The surface this binder covers on the cyclase/dehydrase of Amycolatopsis decaplanina combines a helix bearing several charged side chains, loops of mixed polar and nonpolar character, and strands rich in aromatic residues. The binder is a 91-residue minibinder, with helices followed by a phenylalanine-rich tail.

Target sequence: MPANIDNTIHIDAPIDFVWRMTNEVESWPSLFSEYESVNVLHREGSTIRFRLSTKPDADGTTWTWVSDRTADEQNRTVHAHRVETGPFRFMNIRWFYTESGTGTKMRWAQEFSMRPDAKVDDETMAEHLQRRTVAQMAHVKKKVEEEFRRSPRARA

Starting binder: QEKKKKEEEELIEKLNKLFKNAKKGNYKPTEADADLLTRVLNFIKSDDDDSEDLKMMFKILLSDYPPLYDILVKKNGDGDVPSFFFFFFVV

Folding the sequences together gives this model.
């Protein structure tokens, strides 16, 4: 049965600012702590196919994969999935943004299952990804709020 | 080749048991756990075929259960155990 991870964080910045900053995928190495590079392979309308590479860990290991991502600004939603699935049978990602006072609630929902022959099961991977997602959402929140405070609009 | 594949399968099975134990509240690493982790580290270092599953399991375990990382470092010394974190973060 598929595993699901669903996390929400509050960001003290207006939804337009949060949307722009988090959807500029070429800037993700600066936004996320774990990514080295993003290369857009194809762009058609609001849909992109991109290659993402992680920073190397201490033994030099890097991970890279291709995903498709569609951003719908009118509804403030994102749908993405891995094209190169790696250890997953599938991995589907949705982001949702809603206004919350003067800030933004950003929700990340991940639905996946592991390959039948994978040696790490759904439960173990879900617990791992839950820990990593919470950490990355906190990092993104910090980065976005810092950038917003520096912006002329915030001071005006 | 056949011996190496059998050892890999044994290590994977033992790591799965360690995952189950590490999930328990109040889990404390044992000397046997450190011995197992050392065997896995040495296997990964010597493996030309790049056992992705074993490597992934090992890195997830060390990332998610710091006391296991700490006991591995204590047994092998800081210089022999790389500081590594592996993050499967999907966007």
């Amino acid at each position: 049965m598929p595993a699901n991870i669903d996390n929400t964080i509050h960001i003290d910045a207006p939804i337009d600012f949060v949307w722009r900053m988090t959807n500029e995928v070429e800037s993700w190495p600066s936004l996320f702590s774990e990514y080295e590079s993003v290369n857009v392979l194809h762009r058609e309308g609001s849909t992109i196919r991109f290659r993402l590479s992680t920073k190397p860990d201490a033994d030099g290991t890097t991970w890279t994969w291709v995903s498709d991502r569609t951003a719908d600004e009118q509804n403030r939603t994102v749908h993405a999935h891995r094209v190169e699935t790696g250890p997953f049978r599938f991995m589907n990602i949705r982001w949702f943004y809603t206004e919350s006072g003067t800030g933004t609630k950003m929700r990340w929902a991940q639905e996946f299952s592991m390959r039948p022959d994978a040696k790490v099961d759904d439960e173990t991977m879900a617990e791992h990804l839950q820990r990593r997602t919470v950490a990355q959402m906190a990092h993104v929140k910090k980065k976005v709020e810092e950038e917003f405070r520096r912006s002329p609009r915030a001071r005006a | 080749q056949e011996k190496k594949k059998k050892e890999e399968e044994e290590l994977i099975e033992k790591l799965n048991k360690l995952f189950k134990n590490a999930k328990k509240g109040n889990y404390k690493p044992t000397e046997a756990d450190a011995d197992l982790l050392t065997r896995v580290l040495n296997f990964i270092k010597s493996d030309d075929d790049d056992s992705e599953d074993l490597k992934m399991m090992f890195k997830i375990l060390l990332s998610d259960y710091p006391p296991l990382y700490d006991i591995l470092v204590k047994k092998n010394g800081d210089g022999d155990v790389p500081s590594f974190f592996f993050f499967f973060f999907v966007v």

All structures and binding effects here are computed, so they are plausible estimates rather than measurements. Each variant is built on, and compared with, the template, meaning the best design so far. Substituted residues always belong to the binder, and their contact partners to the target.

The first variant, p.Phe19Met, replaces a first-helix ring resting against target Thr124. All told, it is predicted to bind about as strongly as the template, which is retained. Met19 only grazes Thr124, suggesting that close aromatic packing here is dispensable.

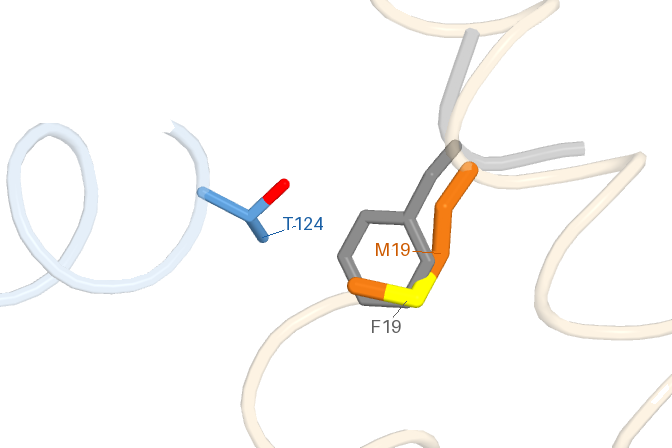
Position 19 in p.Phe19Met beside target Thr124, with the old side chain gray, the new one orange and the target blue. In every panel, a dashed line is a polar contact in that particular model; the text follows the consensus of the predictions, so the two can differ.

Next come p.Asn16Gln, p.Ser83Lys and p.Phe88Leu. Asn16 grazes target Lys119, Ser83 makes a backbone hydrogen bond with Ala58, and binder Phe88 has no lasting partner. The binder bearing all three is predicted to stick better and becomes the template. Gln16 hydrogen-bonds to the Lys119 backbone and Leu88 lies against Arg132 and Gln136, although Lys83 loses the backbone bond. Glutamine's longer reach or leucine's fit could explain the gain.

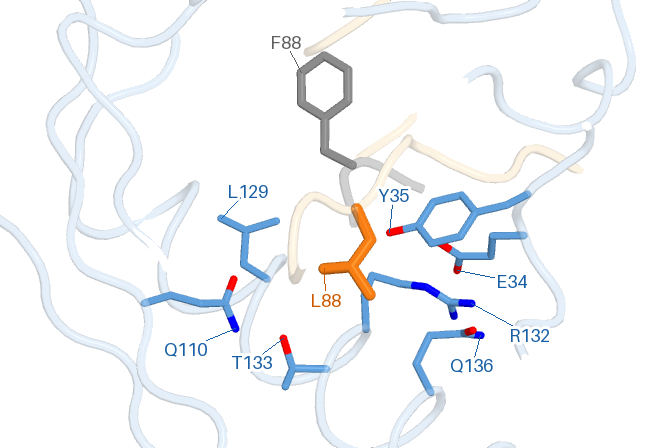
The p.Phe88Leu site, with target residues including Arg132 and Gln136.

In the tail, p.Pro82Leu, p.Phe84Gln and p.Phe87Leu alter a proline grazing target Ala58, a ring against Asp57 through Asp59, and a ring against Trp63. For predicted binding, the set is neutral, and the template stays. All three positions now make faint contact at most, while binder Lys55 and Met57 gain packing that may compensate.

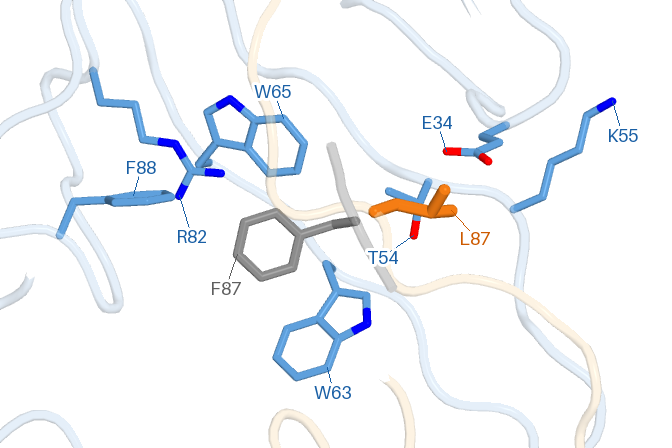
The p.Phe87Leu site, with target residues including Glu34 and Trp63.

Another variant combines p.Glu52Ile, p.Phe85Asn, p.Phe87Ala and p.Leu88Arg. Glu52 grazes target Trp63, Phe87 leans on it, the Phe85 backbone bonds to Asp57, and Leu88 meets Arg132 and Gln136. When this set is modeled, the complex is essentially unaffected, so the template stands. Arg88 forms salt bridges with Glu34 and Asp57, Asn85 hydrogen-bonds to Glu34 and Arg132, and Ala87 takes over Leu88's partners. The new polar bonds may only repay the cost of shedding water.

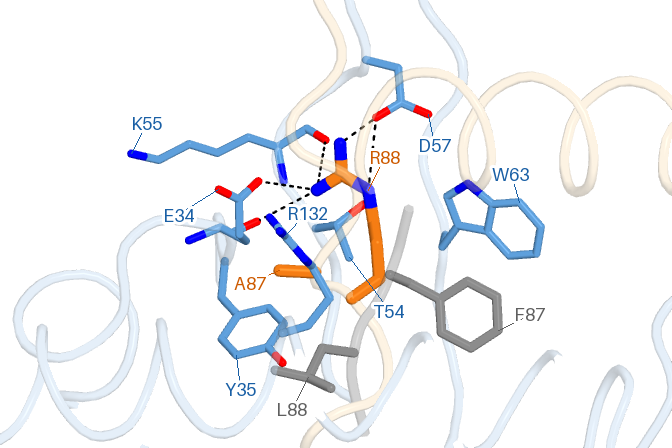
The p.Leu88Arg and p.Phe87Ala sites, with target Glu34, Asp57, Trp63 and Arg132.

The substitutions p.Asp64Thr, p.Lys83Ile, p.Phe86Tyr and p.Phe87Tyr follow. Third-helix Asp64 hydrogen-bonds to target His128 and pairs with Arg131, Phe87 meets Trp63, and the other two touch only lightly. This set is likely to be highly detrimental to binding and is dropped. Thr64 keeps only faint contacts, while Tyr86 meets Glu34 and Tyr87 meets His128. Losing aspartate's charge is a plausible cause, though it is not isolated.

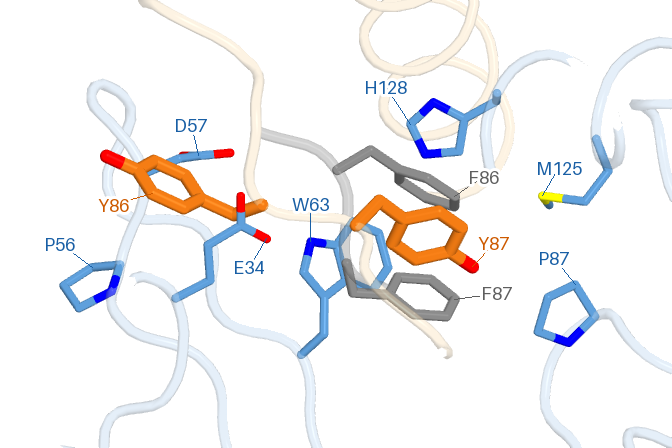
The p.Phe87Tyr and p.Phe86Tyr sites, with target Glu34, Trp63 and His128.

With p.Ile60Ala, p.Phe85Tyr and p.Val90Ala, the changes reach third-helix Ile60, against target Val120, Met125 and His128; Phe85, backbone-bonded to Asp57; and Val90, against Phe32, Trp108 and Thr133. The expected effect on affinity is severely detrimental, and the template stays. No reliable bound arrangement emerges, so there are no new contacts to interpret. Trimming two branched hydrophobic side chains may remove too much packing.

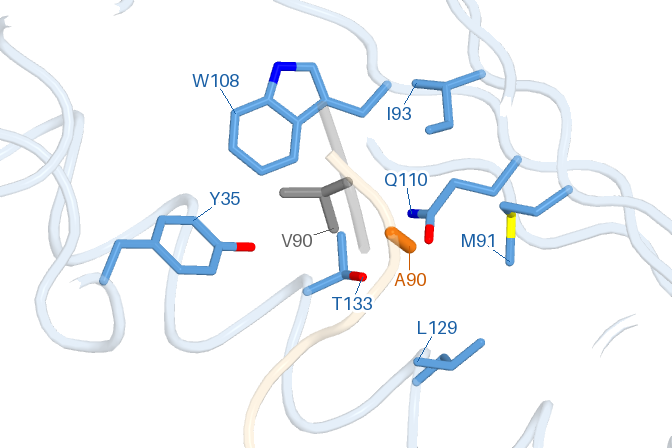
The p.Val90Ala site, with target residues including Trp108 and Thr133.

The next set is p.Phe19Leu, p.Met56Ile, p.Val90Ile and p.Val91His. Phe19 touches target Thr124, Met56 touches Pro87 and Val120, and the valines sit among aromatics, including Trp108 for Val90 and Trp28, Tyr35 and Trp95 for Val91. All told, this variant is predicted to bind more strongly and becomes the template. His91 keeps most of those aromatic neighbors and adds hydrogen bonds to Tyr35 and, through its backbone, Ser67. Ile90 meets Trp108 and Gln110, Ile56 meets Trp63 and Pro87, and Leu19 stays on Thr124. A ring that both packs and hydrogen-bonds plausibly suits this pocket, but the four substitutions cannot be credited separately.

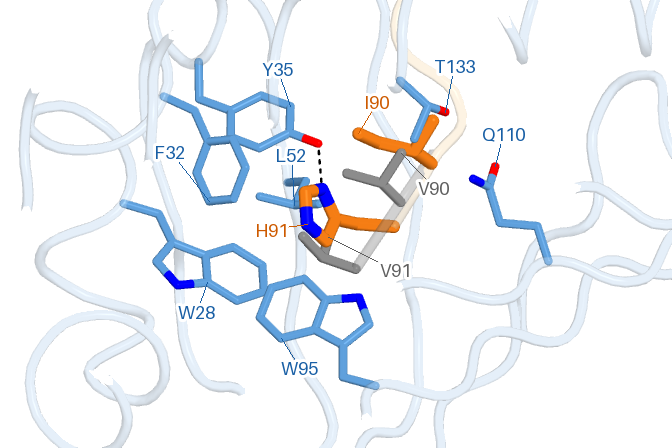
The p.Val91His and p.Val90Ile sites, with target Trp28, Tyr35, Trp95 and Gln110.

In p.Gln16Arg, p.Phe84Tyr and p.Phe89Tyr, the outgoing residues respectively bond to the target Lys119 backbone, touch Asp57, and lie against target Pro87 and Phe88. The binder bearing them is predicted to stick less well and is set aside. Arg16 loses the hydrogen bond, Tyr84 loosens, and Tyr89 shifts toward Met125 and Leu129. Arginine may sit poorly beside a lysine, and a hydroxyl may be costly among nonpolar neighbors.

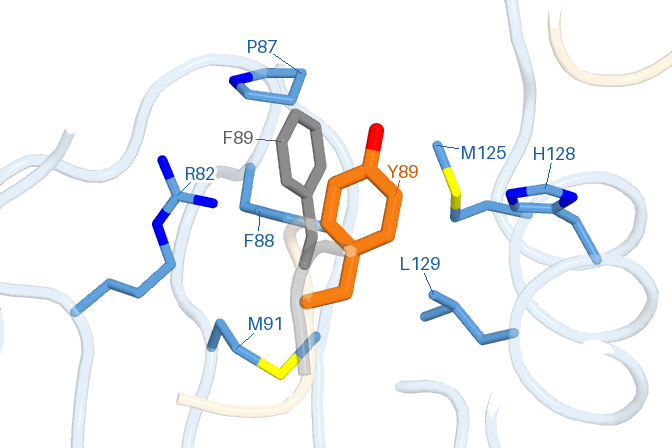
The p.Phe89Tyr site, with target Pro87, Phe88, Met125 and Leu129.

On its own, p.Ile12Val shortens a first-helix side chain lying against target Lys119. For computed binding, it is neutral and is not kept. Val12 still reaches Lys119, so the extra carbon appears unnecessary.

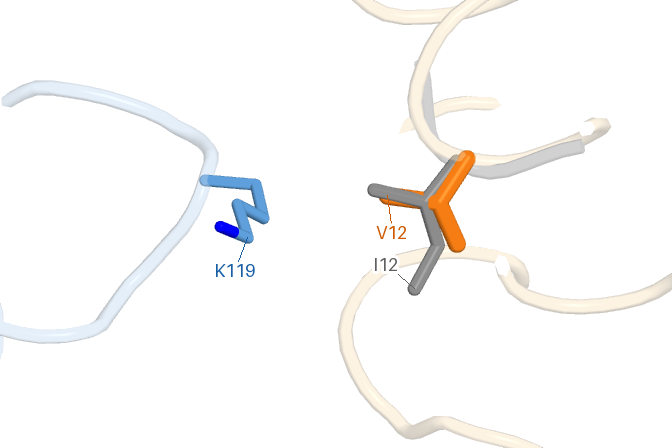
The p.Ile12Val site beside target Lys119.

The trio p.Lys23Val, p.Lys55Arg and p.Phe89Tyr changes residues that respectively hydrogen-bond to target Thr124, lie on Thr61 and Trp63, and meet Pro87 and Phe88. When it is modeled, the complex is destabilized, and the template stays. Val23 packs without hydrogen bonding, Arg55 trades its packing for a salt bridge with Asp59, and Tyr89 moves to Glu34 and Trp65. The added charge pair apparently cannot offset the losses.

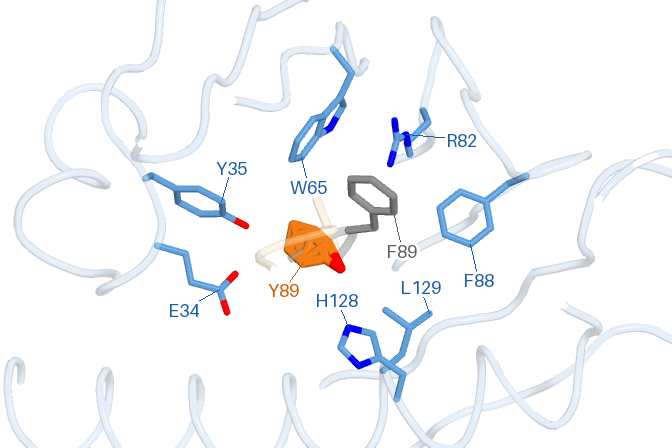
The p.Phe89Tyr site, with target Glu34, Trp65 and Phe88.

Next are p.Leu19Phe, p.Glu52Ala, p.Phe89Asp and p.His91Arg. Leu19 touches target Thr124, Glu52 meets Trp63 and pairs with Arg115, Phe89 lies on Pro87 and Phe88, and His91 occupies the aromatic pocket. Relative to the template, the set is likely detrimental to binding and is discarded. Phe19 keeps its partner, but Ala52 loses the salt bridge, Asp89 hardly engages, and Arg91 loses the Tyr35 bond. Placing charges in largely nonpolar surroundings probably contributes.

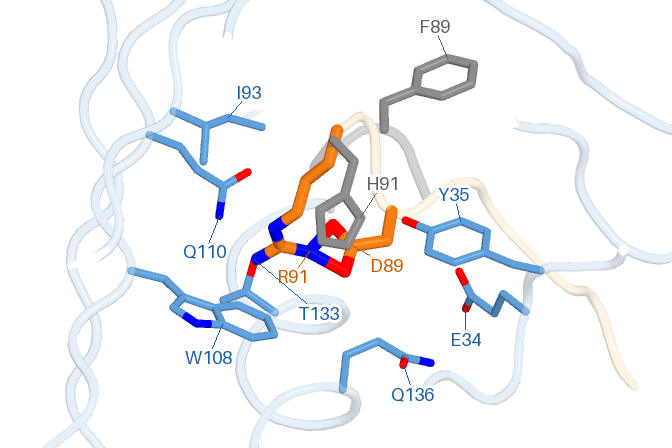
The p.His91Arg and p.Phe89Asp sites, with target Glu34, Tyr35 and Trp108.

The substitutions p.Leu19Val, p.Asp64Leu and p.Ile90Arg involve contacts with target Thr124, with His128 and Arg131, and with Trp108 and Gln110, respectively. The expected effect on affinity is strongly detrimental, so none is kept. Val19 scarcely reaches Thr124, Leu64 packs but loses the His128 hydrogen bond, and Arg90 leaves Trp108 to pair with Glu34. Both a polar anchor and a hydrophobic one may have been given the opposite of the chemistry they need.

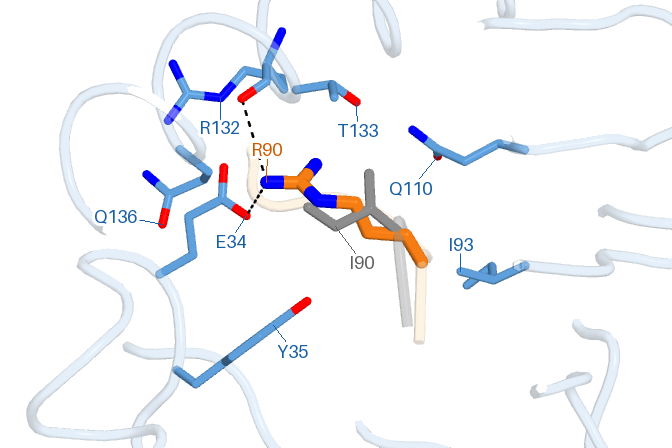
The p.Ile90Arg site, with target Glu34, Gln110, Arg132 and Gln136.

The single substitution p.Lys23Leu replaces the first-helix lysine that hydrogen-bonds to target Thr124. All told, this variant is predicted to bind more weakly and is dropped. Leu23 rests against Glu123 and Glu127, and binder Ile44 and Lys55 lose packing elsewhere. This acidic patch probably prefers a positively charged hydrogen-bond donor, consistent with the earlier valine variant.

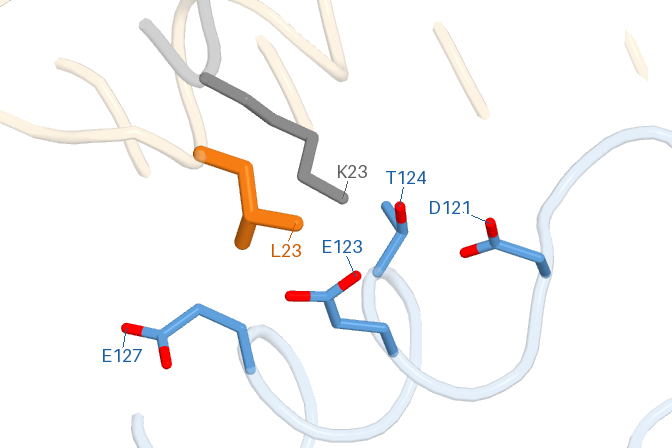
The p.Lys23Leu site, with target Asp121, Glu123, Thr124 and Glu127.

With p.Asp80Glu, a loop residue lacking any lasting target contact grows by one carbon. The binder bearing it is predicted to stick better and becomes the template. Glu80 has no steady partner either, so its own contacts do not explain the gain. The tail may settle differently, since binder Lys83 gains a backbone bond with target Ala58, Phe84 reaches Asp59, and Phe85 reaches Glu34.

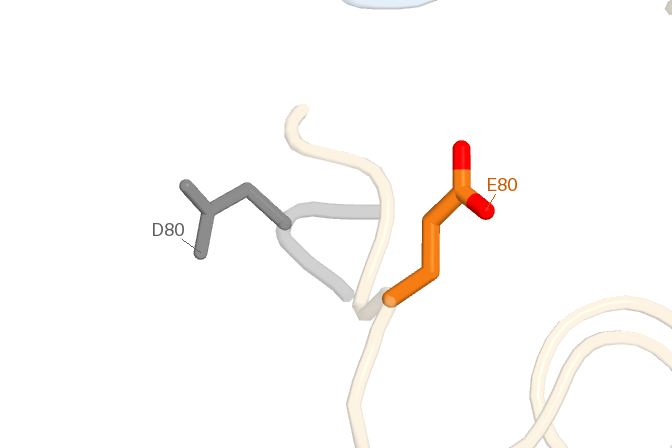
The p.Asp80Glu site, with the old binder laid onto the new pose and no target residue near enough to draw.

In p.Leu41Phe, p.Phe58Leu and p.Phe86Leu, second-helix Leu41 starts against target Asp59, Phe58 grazes it, and Phe86 lies on Arg132 with backbone bonds to Glu34 and Arg132. For predicted binding, the combination is detrimental and is not adopted. Phe41 keeps Asp59, Leu58 has no lasting contact, and Leu86 moves to His128 without those bonds. A displaced tail may be responsible.

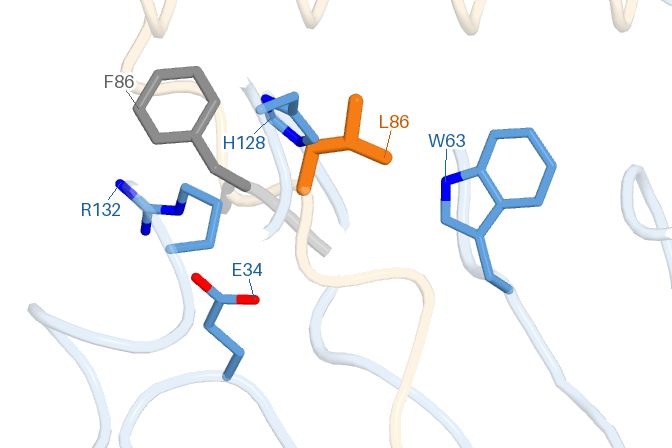
The p.Phe86Leu site, with target Glu34, Trp63, His128 and Arg132.

Then p.Phe86Leu appears alone, starting from the same contacts with target Glu34 and Arg132. When it is modeled, the complex is about as stable as before, and the template stays. Leu86 keeps the Glu34 backbone bond and also meets Phe32, Tyr35 and Gln136. The preceding loss therefore probably involves binder position 41 or 58, alone or in combination with this change.

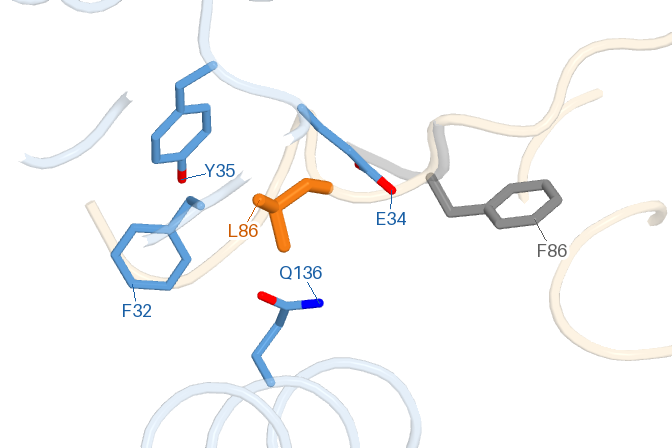
The p.Phe86Leu site, with target Phe32, Glu34, Tyr35 and Gln136 and the old binder laid onto the new pose.

The set p.Glu52Phe, p.Ile60Phe and p.Phe85Leu replaces a glutamate paired with target Arg115, an isoleucine against Val120 and His128, and a ring against Glu34 and target Lys55 through Asp57. It is likely to be very detrimental to binding and is rejected. Phe52 touches Trp63 without the salt bridge, Phe60 adds Thr124, and Leu85 makes only a backbone bond to Asp57. Lost charge pairing, crowding at position 60 and reduced tail packing could each contribute.

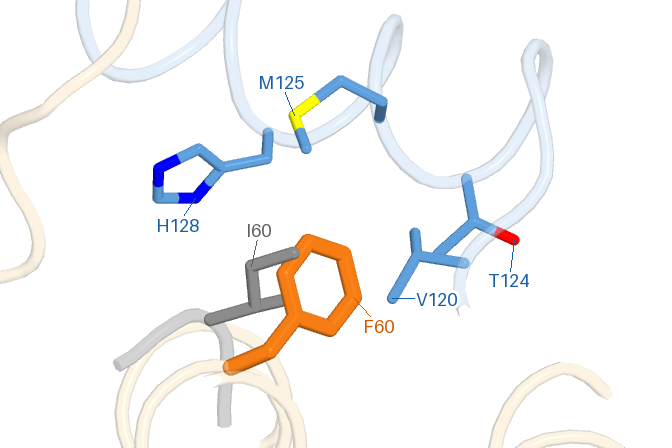
The p.Ile60Phe site, with target Val120, Thr124, Met125 and His128.

Another variant joins p.Leu19Thr, p.Phe58Pro, p.Lys59Val and p.Phe86Leu. Leu19 touches target Thr124, Phe58 grazes Asp59, Lys59 pairs with Asp57 and Asp59, and Phe86 engages Glu34 and Arg132. The expected effect on affinity is a large loss, leaving the template unchanged. Val59 forfeits both salt bridges, Thr19 loosens, and Leu86 moves to His128. Proline, lacking a backbone amide hydrogen, may also distort the third helix.

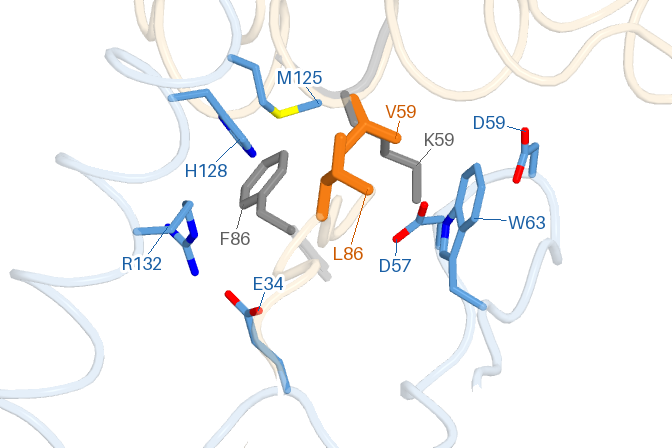
The p.Phe86Leu and p.Lys59Val sites, with target Asp57, Asp59, His128 and Arg132.

The best design overall carries p.Asn16Gln, p.Phe19Leu, p.Met56Ile, p.Asp80Glu, p.Ser83Lys, p.Phe88Leu, p.Val90Ile and p.Val91His. It is predicted to bind far better than the starting binder, with a confidently modeled interface.

Final binder: QEKKKKEEEELIEKLQKLLKNAKKGNYKPTEADADLLTRVLNFIKSDDDDSEDLKIMFKILLSDYPPLYDILVKKNGDGEVPKFFFFLFIH

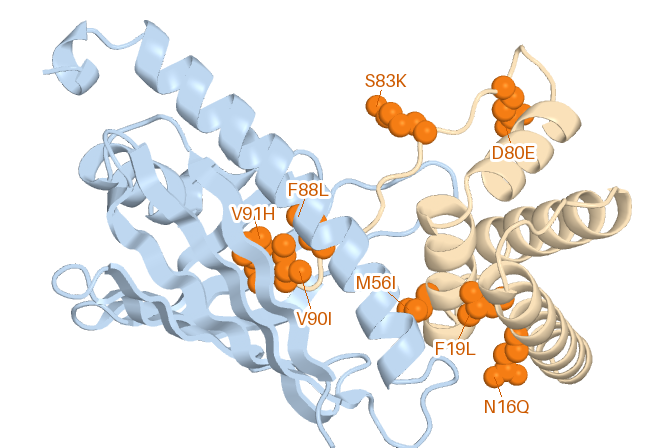
The whole final complex, with the target pale blue, the binder pale orange and side chains that differ from the start as orange spheres.

The predictions favor a binder whose helices match the target's charges: Glu52 and Asp53 facing target Arg115, Lys59 facing Asp57 and Asp59, and Asp64 facing His128 and Arg131. Binder Gln16 and Lys23 supply hydrogen bonds, while Ile56 and Ile60 provide medium-sized hydrophobic packing. In the tail, they favor nonpolar side chains at positions 88 to 90, histidine at 91 in the aromatic pocket, and glutamate at 80, whose benefit seems indirect. Binder positions 12, 19 and 86 tolerate the hydrophobic swaps tried singly.

The predictions argue against nonpolar replacements for binder Lys23. Less certainly, because those substitutions come in groups, they also discourage removing the charges at 59 and 64, greatly resizing Ile60, placing proline in the third helix, putting tyrosine at 89, or introducing charged side chains at 89 to 91.